Side-chain replacements in a minibinder against a cupin type-2 domain-containing protein

The target is a cupin type-2 domain-containing protein, possibly a single domain of it.

Target sequence: MESKAKETQTRPREIVRVLYDYELKSAPGKSIIALELEYPPNGFTPPHRHGGATVMALVTEGHILSGMNGNPPKVYEVGESFIEQPGCHHTVGETNSQHKRAKAIAVFFVDTEVVRQGYEGLTILDKGW

Starting binder sequence: MSEENESIEEKIRRKAAEKFGGAKNPTEMVFAFWEIIKELDDELNPETVEMALELLAKKAQEQ

Modelled complex:
């Protein structure tokens, strides 16, 4: 069937688990959120932004190809990290493997309002996704 | 004494040196970061939180 052929072309999205969610007392209205991200084989996150957050991402398993703004993407290994400043356009995010999963922890420093109703606002996909 | 004169930035760096240096893997580093934030929350502000995040990223890269 035509729809099944289109589904086999669709790459899986990352699986997200919340590690902690903490609103600062010293800076009311700002929160620190940590998410564990798991990319299945051939997994990816479409081009996106992070709701005005500062993000530090740290690879914990496998390899992640990550590129931001107009910069060439780079492969990150376990223990390697990158920082995304507020307004960063995360244009490439994928496991860089058809056979093995990858994992990372992303720590977000963000306005609490962005996460008050859940964590969807931490990954705002480009139009068309 | 010396802690009474220690700036919040100096406290962050001191705790980072202790807690990140003791972490055995990247996951432990992230939880150590959380411990630092919680321990210093009464003194933090957005600028010093950003500094702590940058320290986490730098220490992770030094493995």
């Amino acid at each position: 069937m035509e729809s099944k052929a289109k589904e086999t072309q669709t790459r899986p999205r990352e699986i997200v688990r919340v590690l902690y969610d903490y609103e600062l007392k010293s800076a009311p209205g700002k929160s620190i959120i940590a998410l564990e991200l798991e990319y299945p084989p051939n997994g990816f996150t479409p081009p996106h932004r992070h709701g005005g957050a500062t993000v530090m991402a740290l690879v914990t398993e496998g390899h992640i190809l990550s590129g931001m703004n107009g910069n060439p993407p780079k492969v990150y290994e376990v223990g390697e990290s990158f920082i995304e400043q507020p307004g960063c356009h995360h244009t490439v995010g994928e496991t860089n493997s058809q056979h093995k999963r990858a994992k990372a922890i992303a720590v977000f420093f963000v306005d609490t309002e962005v996460v008050r109703q859940g964590y969807e606002g931490l990954t705002i996909l480009d139009k068309g996704w | 004494m010396s802690e009474e004169n220690e700036s919040i930035e100096e406290k962050i760096r001191r705790k980072a040196a202790e807690k990140f240096g003791g972490a055995k893997n990247p996951t432990e580093m992230v939880f150590a970061f959380w411990e630092i934030i919680k321990e210093l929350d009464d003194e933090l502000n957005p600028e010093t939180v950003e500094m702590a995040l940058e320290l986490l990223a730098k220490k992770a890269q030094e493995q």

All structures and effects on binding described here are computed predictions, not laboratory measurements.

1. What happens with glycine in place of the binder's Asp41, which hydrogen-bonds to target Tyr22, Ser26 and the backbone of Lys25 and Ser26? Predicted binding is far weaker, so the starting design remains the current lead. Gly41 only grazes target Tyr22 and Ser26. Removing the carboxylate probably releases an anchor on this target loop, and glycine may also loosen the binder's second helix.

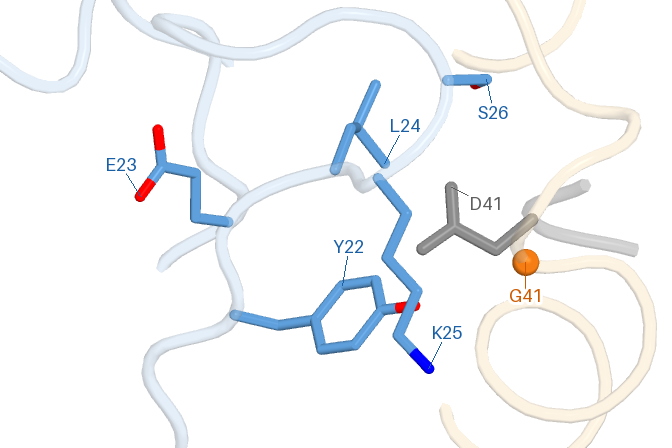
Glycine (orange) in place of binder Asp41 (gray), with target residues Tyr22 through Ser26 in blue. The close-ups each come from a single predicted structure, whose polar contacts are dashed; the text counts only contacts that most of the models share.

2. How does the binder fare with aspartate in place of Val49, which rests against target Phe109 from the third helix? It comes out far behind in the prediction. The variant cannot be placed reliably on the target, so its contacts are unknown, but burying a charge beside an aromatic ring is a likely cost.

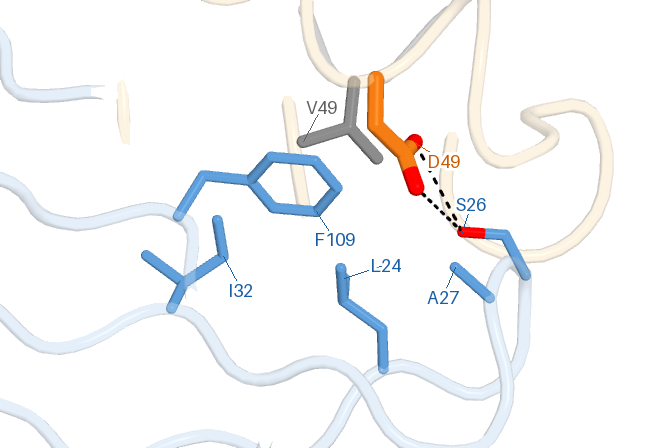
Aspartate in place of binder Val49, with target Leu24, Ile32 and Phe109.

3. What if aspartate in place of Val49 comes with asparagine in place of Gln61, a hydrogen-bond partner of target Ser81? The pair is predicted to destabilize the complex greatly, and the binding arrangement is again uncertain. Asp49 does comparable damage alone, so this trial says little about Asn61.

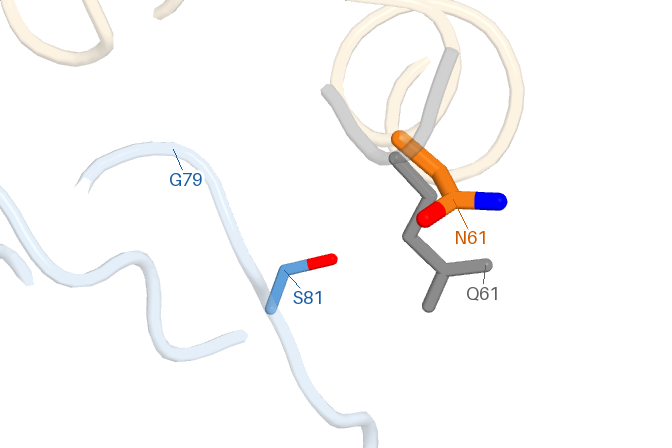
Asparagine in place of binder Gln61, overlaid on the earlier design's pose near target Gly79 and Ser81.

4. Binder Trp34 touches target Tyr20, while binder Ala57 meets target Met56 and Ile83 and bonds through its backbone to Ser81. What follows from phenylalanine in place of Trp34 and serine in place of Ala57? Predicted binding is stronger, and both replacements enter the current lead. Phe34 nestles among target Tyr20, Tyr22, Ile32, Ala34 and Val107, and Ser57 keeps alanine's contacts while adding a side-chain hydrogen bond to Ser81. The smaller ring may fit this hydrophobic patch better, but either replacement could supply the gain.

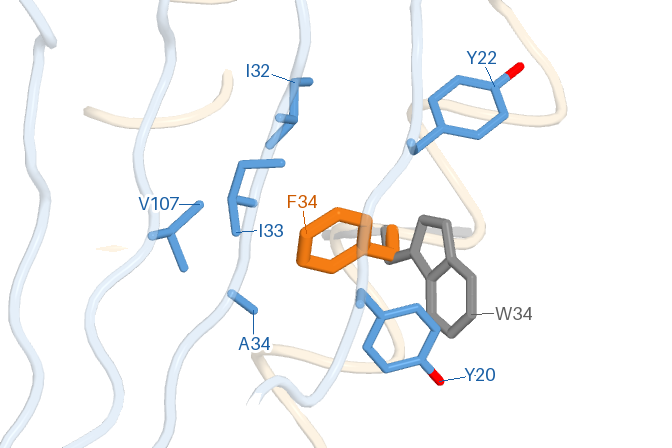
Phenylalanine in place of binder Trp34, with target Tyr20, Tyr22, Ile32, Ala34 and Val107.

5. Binder Ile37 lies against target Tyr22 and Ile32, and the backbone of binder Leu44 bonds to target Ser26. What do leucine in place of Ile37 and tyrosine in place of Leu44 do? The variant falls far behind the current lead in the prediction. Tyr44 keeps the backbone bond and reaches target Leu24, but binder Leu37 and Phe34 both lose target Tyr22. Looser packing there or a bulky ring in the binder's loop could be responsible.

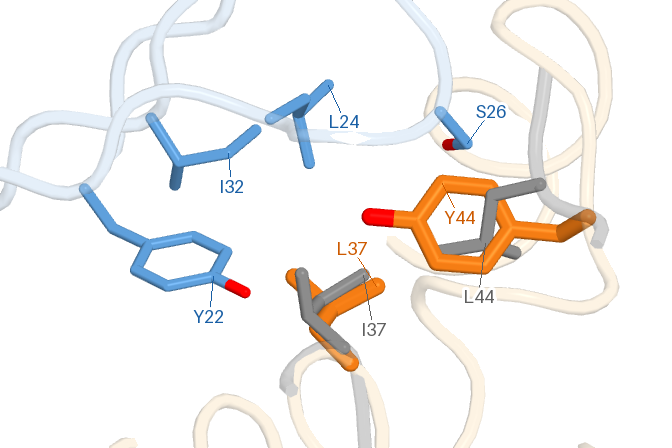
Leucine in place of binder Ile37 and tyrosine in place of Leu44, with target Tyr22, Leu24, Ser26 and Ile32.

6. How does the current lead respond to asparagine in place of Gln61 alone, where glutamine hydrogen-bonds to target Ser81? The variant comes out ahead in the prediction and becomes the current lead. Asn61 sits against Ser81 and bonds to its backbone, although binder Ser57 loses its own backbone bond to that residue. The shorter amide seems to suit the distance to this strand, a benefit that Asp49 may have masked in trial 3.

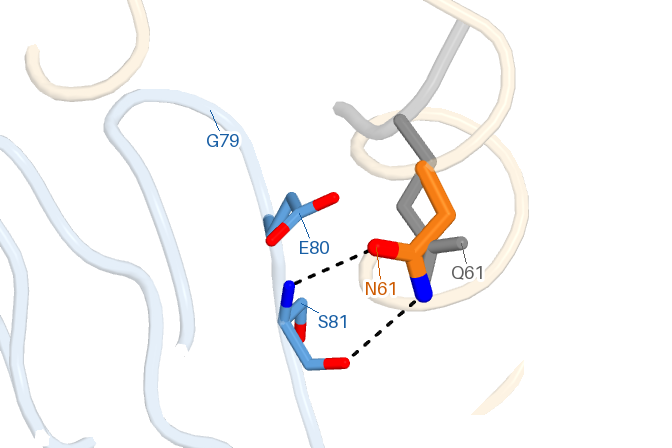
Asparagine in place of binder Gln61, with target Gly79, Glu80 and Ser81.

7. What comes of leucine in place of Lys15, which has no lasting target contact, together with alanine in place of Leu44, whose backbone bonds to target Ser26? Predicted binding is much weaker. Ala44 keeps the bond and Leu15 stays off the interface, so the contacts do not explain the loss. The binder's own fold or loop shape may suffer.

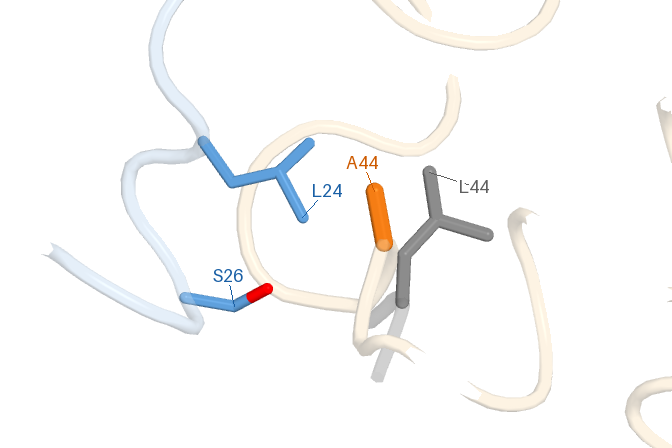
Alanine in place of binder Leu44, with target Leu24 and Ser26.

8. What is the effect of valine in place of Asn45, a binder loop residue that just brushes target Ser26? Predicted binding is about the same, and the current lead stands. Val45 makes no consistent target contact, suggesting that this side chain contributes little to the interface.

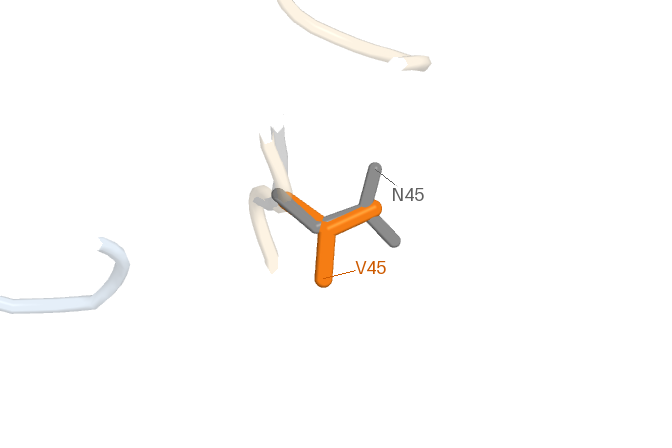
Valine in place of binder Asn45, with no target residue close enough to show.

9. Binder Val49 now touches target Ile32 and Phe109, and binder Ala60 touches target Leu58. How do serine in place of Val49 and glycine in place of Ala60 fare? They are predicted to destabilize the complex severely. Ser49 retains only Phe109, Gly60 loses Leu58, and binder Asp41 loses its side-chain bonds to target Ser26. Reduced hydrophobic contact is a plausible cause, though neither replacement is tested alone.

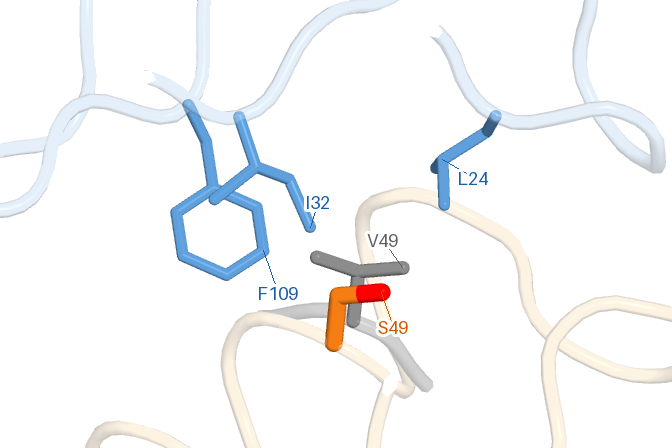
Serine in place of binder Val49, with target Leu24, Ile32 and Phe109.

10. What about arginine in place of Thr27, which leans on target Ile105? The variant comes out level in the prediction and is not kept. Arg27 holds that contact and forms a salt bridge with target Glu36. The cost of ordering and partly dehydrating a long, charged side chain may offset the attraction.

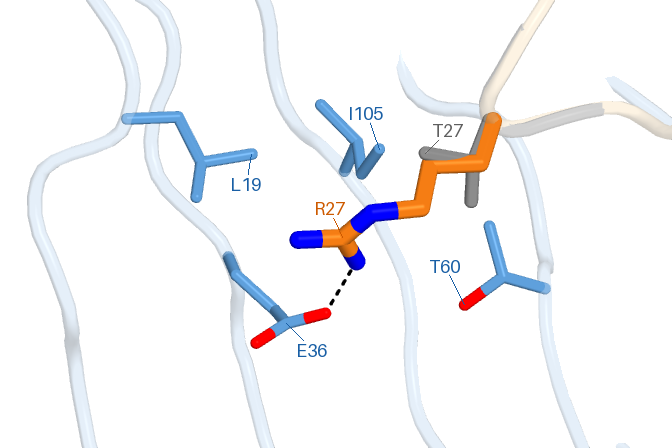
Arginine in place of binder Thr27, with target Glu36 and Ile105.

11. Binder Glu43 has no regular target partner, while binder Pro46 contacts target Ala27 and Phe109. What results from aspartate in place of Glu43 and glutamate in place of Pro46? Predicted binding hardly changes, and neither is adopted. Asp43 stays off the interface, and Glu46 lies against target Lys30 and Phe109, apparently an even trade.

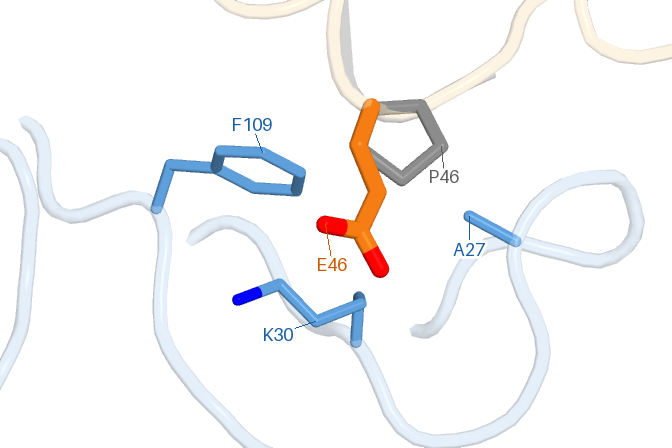
Glutamate in place of binder Pro46, with target Ala27, Lys30 and Phe109.

12. Binder Glu35 lacks a persistent target contact, whereas Glu50 hydrogen-bonds to target Thr54 and rests against it and Phe109. What happens with alanine in place of Glu35 and leucine in place of Glu50? The prediction is roughly a tie, leaving the current lead in place. Ala35 stays clear of the target, and Leu50 touches both neighbors without the hydrogen bond, so nonpolar contact may be enough here.

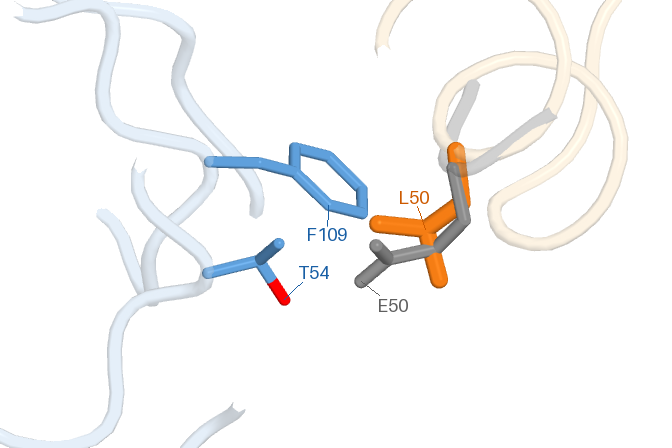
Leucine in place of binder Glu50, with target Thr54 and Phe109.

13. How does the binder respond to serine in place of Thr27, which contacts target Ile105, plus leucine in place of Asn45, which skims target Ser26? Predicted binding is essentially unchanged, and neither is retained. Ser27 only brushes target Thr60 and Ile105, Leu45 finds no lasting partner, and binder Val30 gains target Tyr20. Both replaced positions appear peripheral.

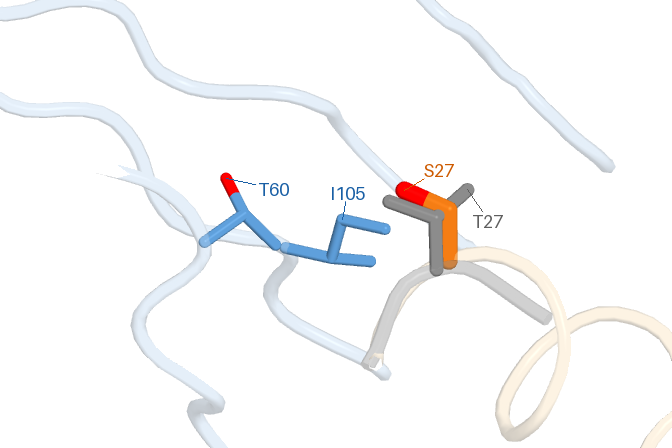
Serine in place of binder Thr27, with target Thr60 and Ile105.

14. Binder Phe34 sits among target Tyr20, Ile32, Ala34 and Val107, and binder Ala60 meets target Leu58. What do methionine in place of Phe34 and serine in place of Ala60 bring? The variant finishes about even in the prediction and is set aside. Met34 keeps only Tyr20 and Ile32, while Ser60 keeps Leu58 and hydrogen-bonds to target Ser81 and the Gly79 backbone. A loss at one site may cancel a gain at the other, or both may be neutral.

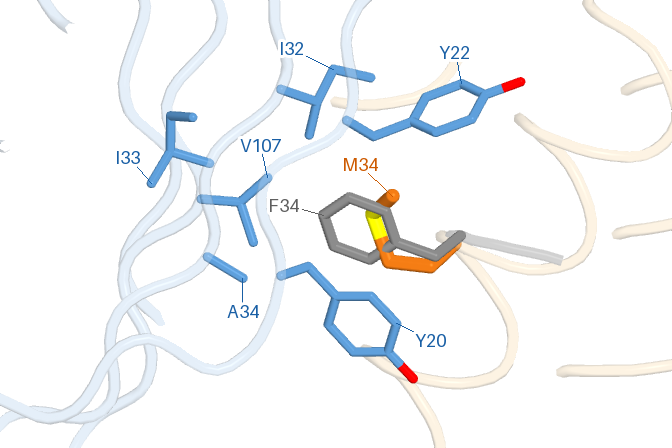
Methionine in place of binder Phe34, with target Tyr20, Ile32, Ala34 and Val107.

15. What does glutamate in place of Pro46 do by itself, given proline's contacts with target Ala27 and Phe109? It leaves predicted binding much as it is, so proline stays. Glu46 again touches target Lys30 and Phe109, suggesting that its methylene groups can stand in for the proline ring.

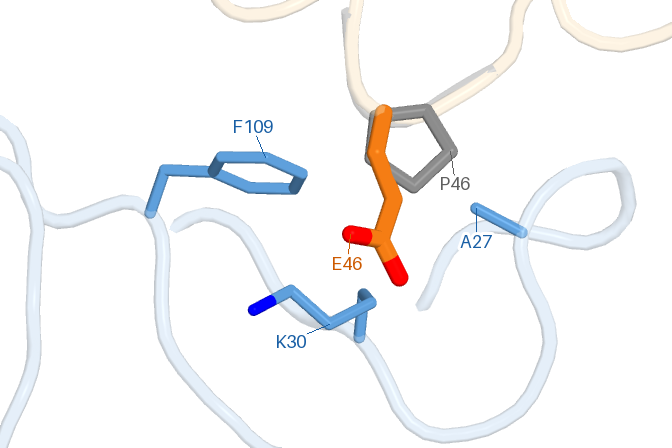
Glutamate in place of binder Pro46 as a single replacement, with target Ala27, Lys30 and Phe109.

16. What follows from aspartate in place of Thr27, next to target Ile105, and methionine in place of Val49, next to target Ile32 and Phe109? The variant comes out behind in the prediction. Asp27 loses Ile105 and lies near the like charge of target Glu36. Met49 adds target Leu24 to valine's contacts, but binder Ile37 loses target Ile32. Charge repulsion, crowding by methionine or both could explain the decline.

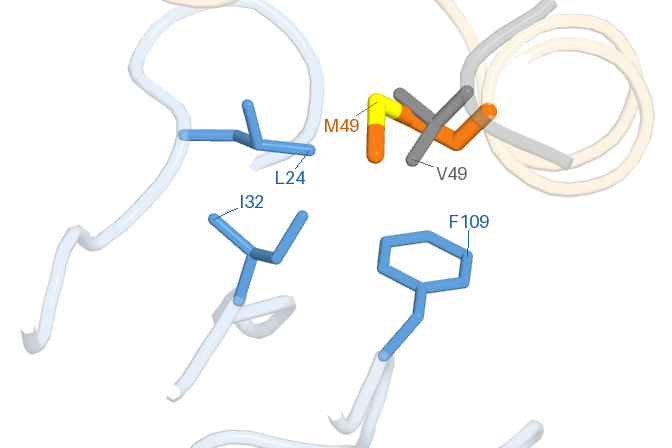
Methionine in place of binder Val49, with target Leu24, Ile32 and Phe109.

17. How does leucine in place of Met29 fare, at a second-helix position with no sustained target contact? Predicted binding stays about level, and the current lead is kept. Leu29 also stays off the target, so this conservative change probably matters little, even though binder Glu54 regains contact with target Ile83.

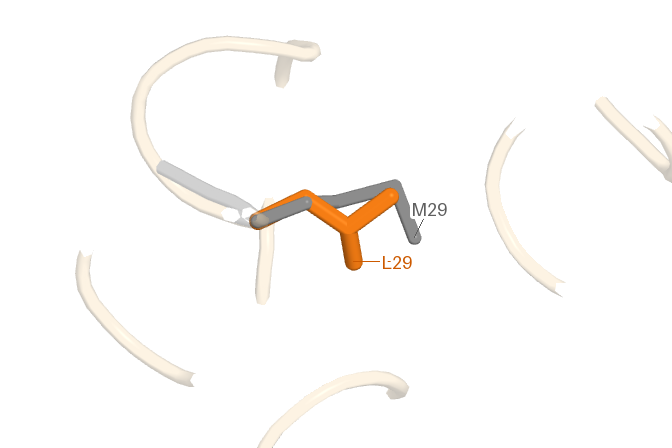
Leucine in place of binder Met29, with no target residue near enough to draw.

The best design overall comes from trial 6 and carries phenylalanine in place of Trp34, serine in place of Ala57 and asparagine in place of Gln61. Its predicted binding is far stronger than the starting design's, and its interface is modelled with confidence.

Final binder sequence: MSEENESIEEKIRRKAAEKFGGAKNPTEMVFAFFEIIKELDDELNPETVEMALELLSKKANEQ

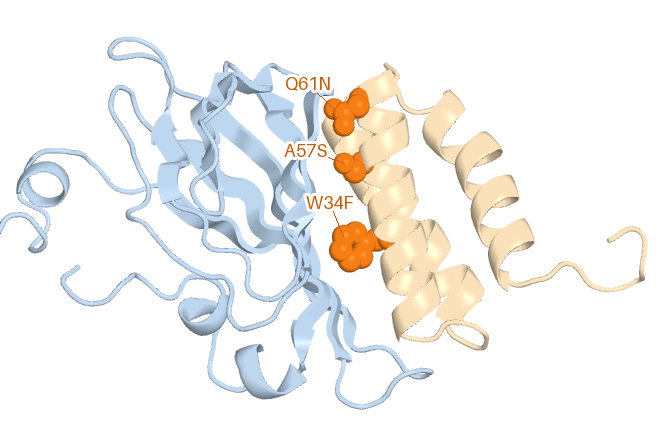
The final complex, with the target pale blue, the binder pale orange and the side chains that differ from the start as orange spheres.

Against this target, the predictions favor a hydrophobic center flanked by polar anchors. In the center, binder Phe34, Ile37 and the compact Val49 cover target Tyr20, Tyr22, Ile32, Val107 and Phe109. On one side, the carboxylate of binder Asp41 holds target Tyr22 and the loop at Lys25 and Ser26. On the other, the short polar side chains of binder Ser57 and Asn61 bond to target Ser81, with only Asn61 shown to help on its own. Binder positions 27, 29, 45, 46 and 50 tolerate some variety, and an added salt bridge need not bring a gain.

The predictions argue most directly against glycine at binder position 41 and aspartate at 49. Paired replacements, where blame is less certain, also suggest keeping binder Lys15, Ile37 and Leu44, and avoiding serine or methionine at 49, glycine at 60 and a negative charge at 27 beside target Glu36.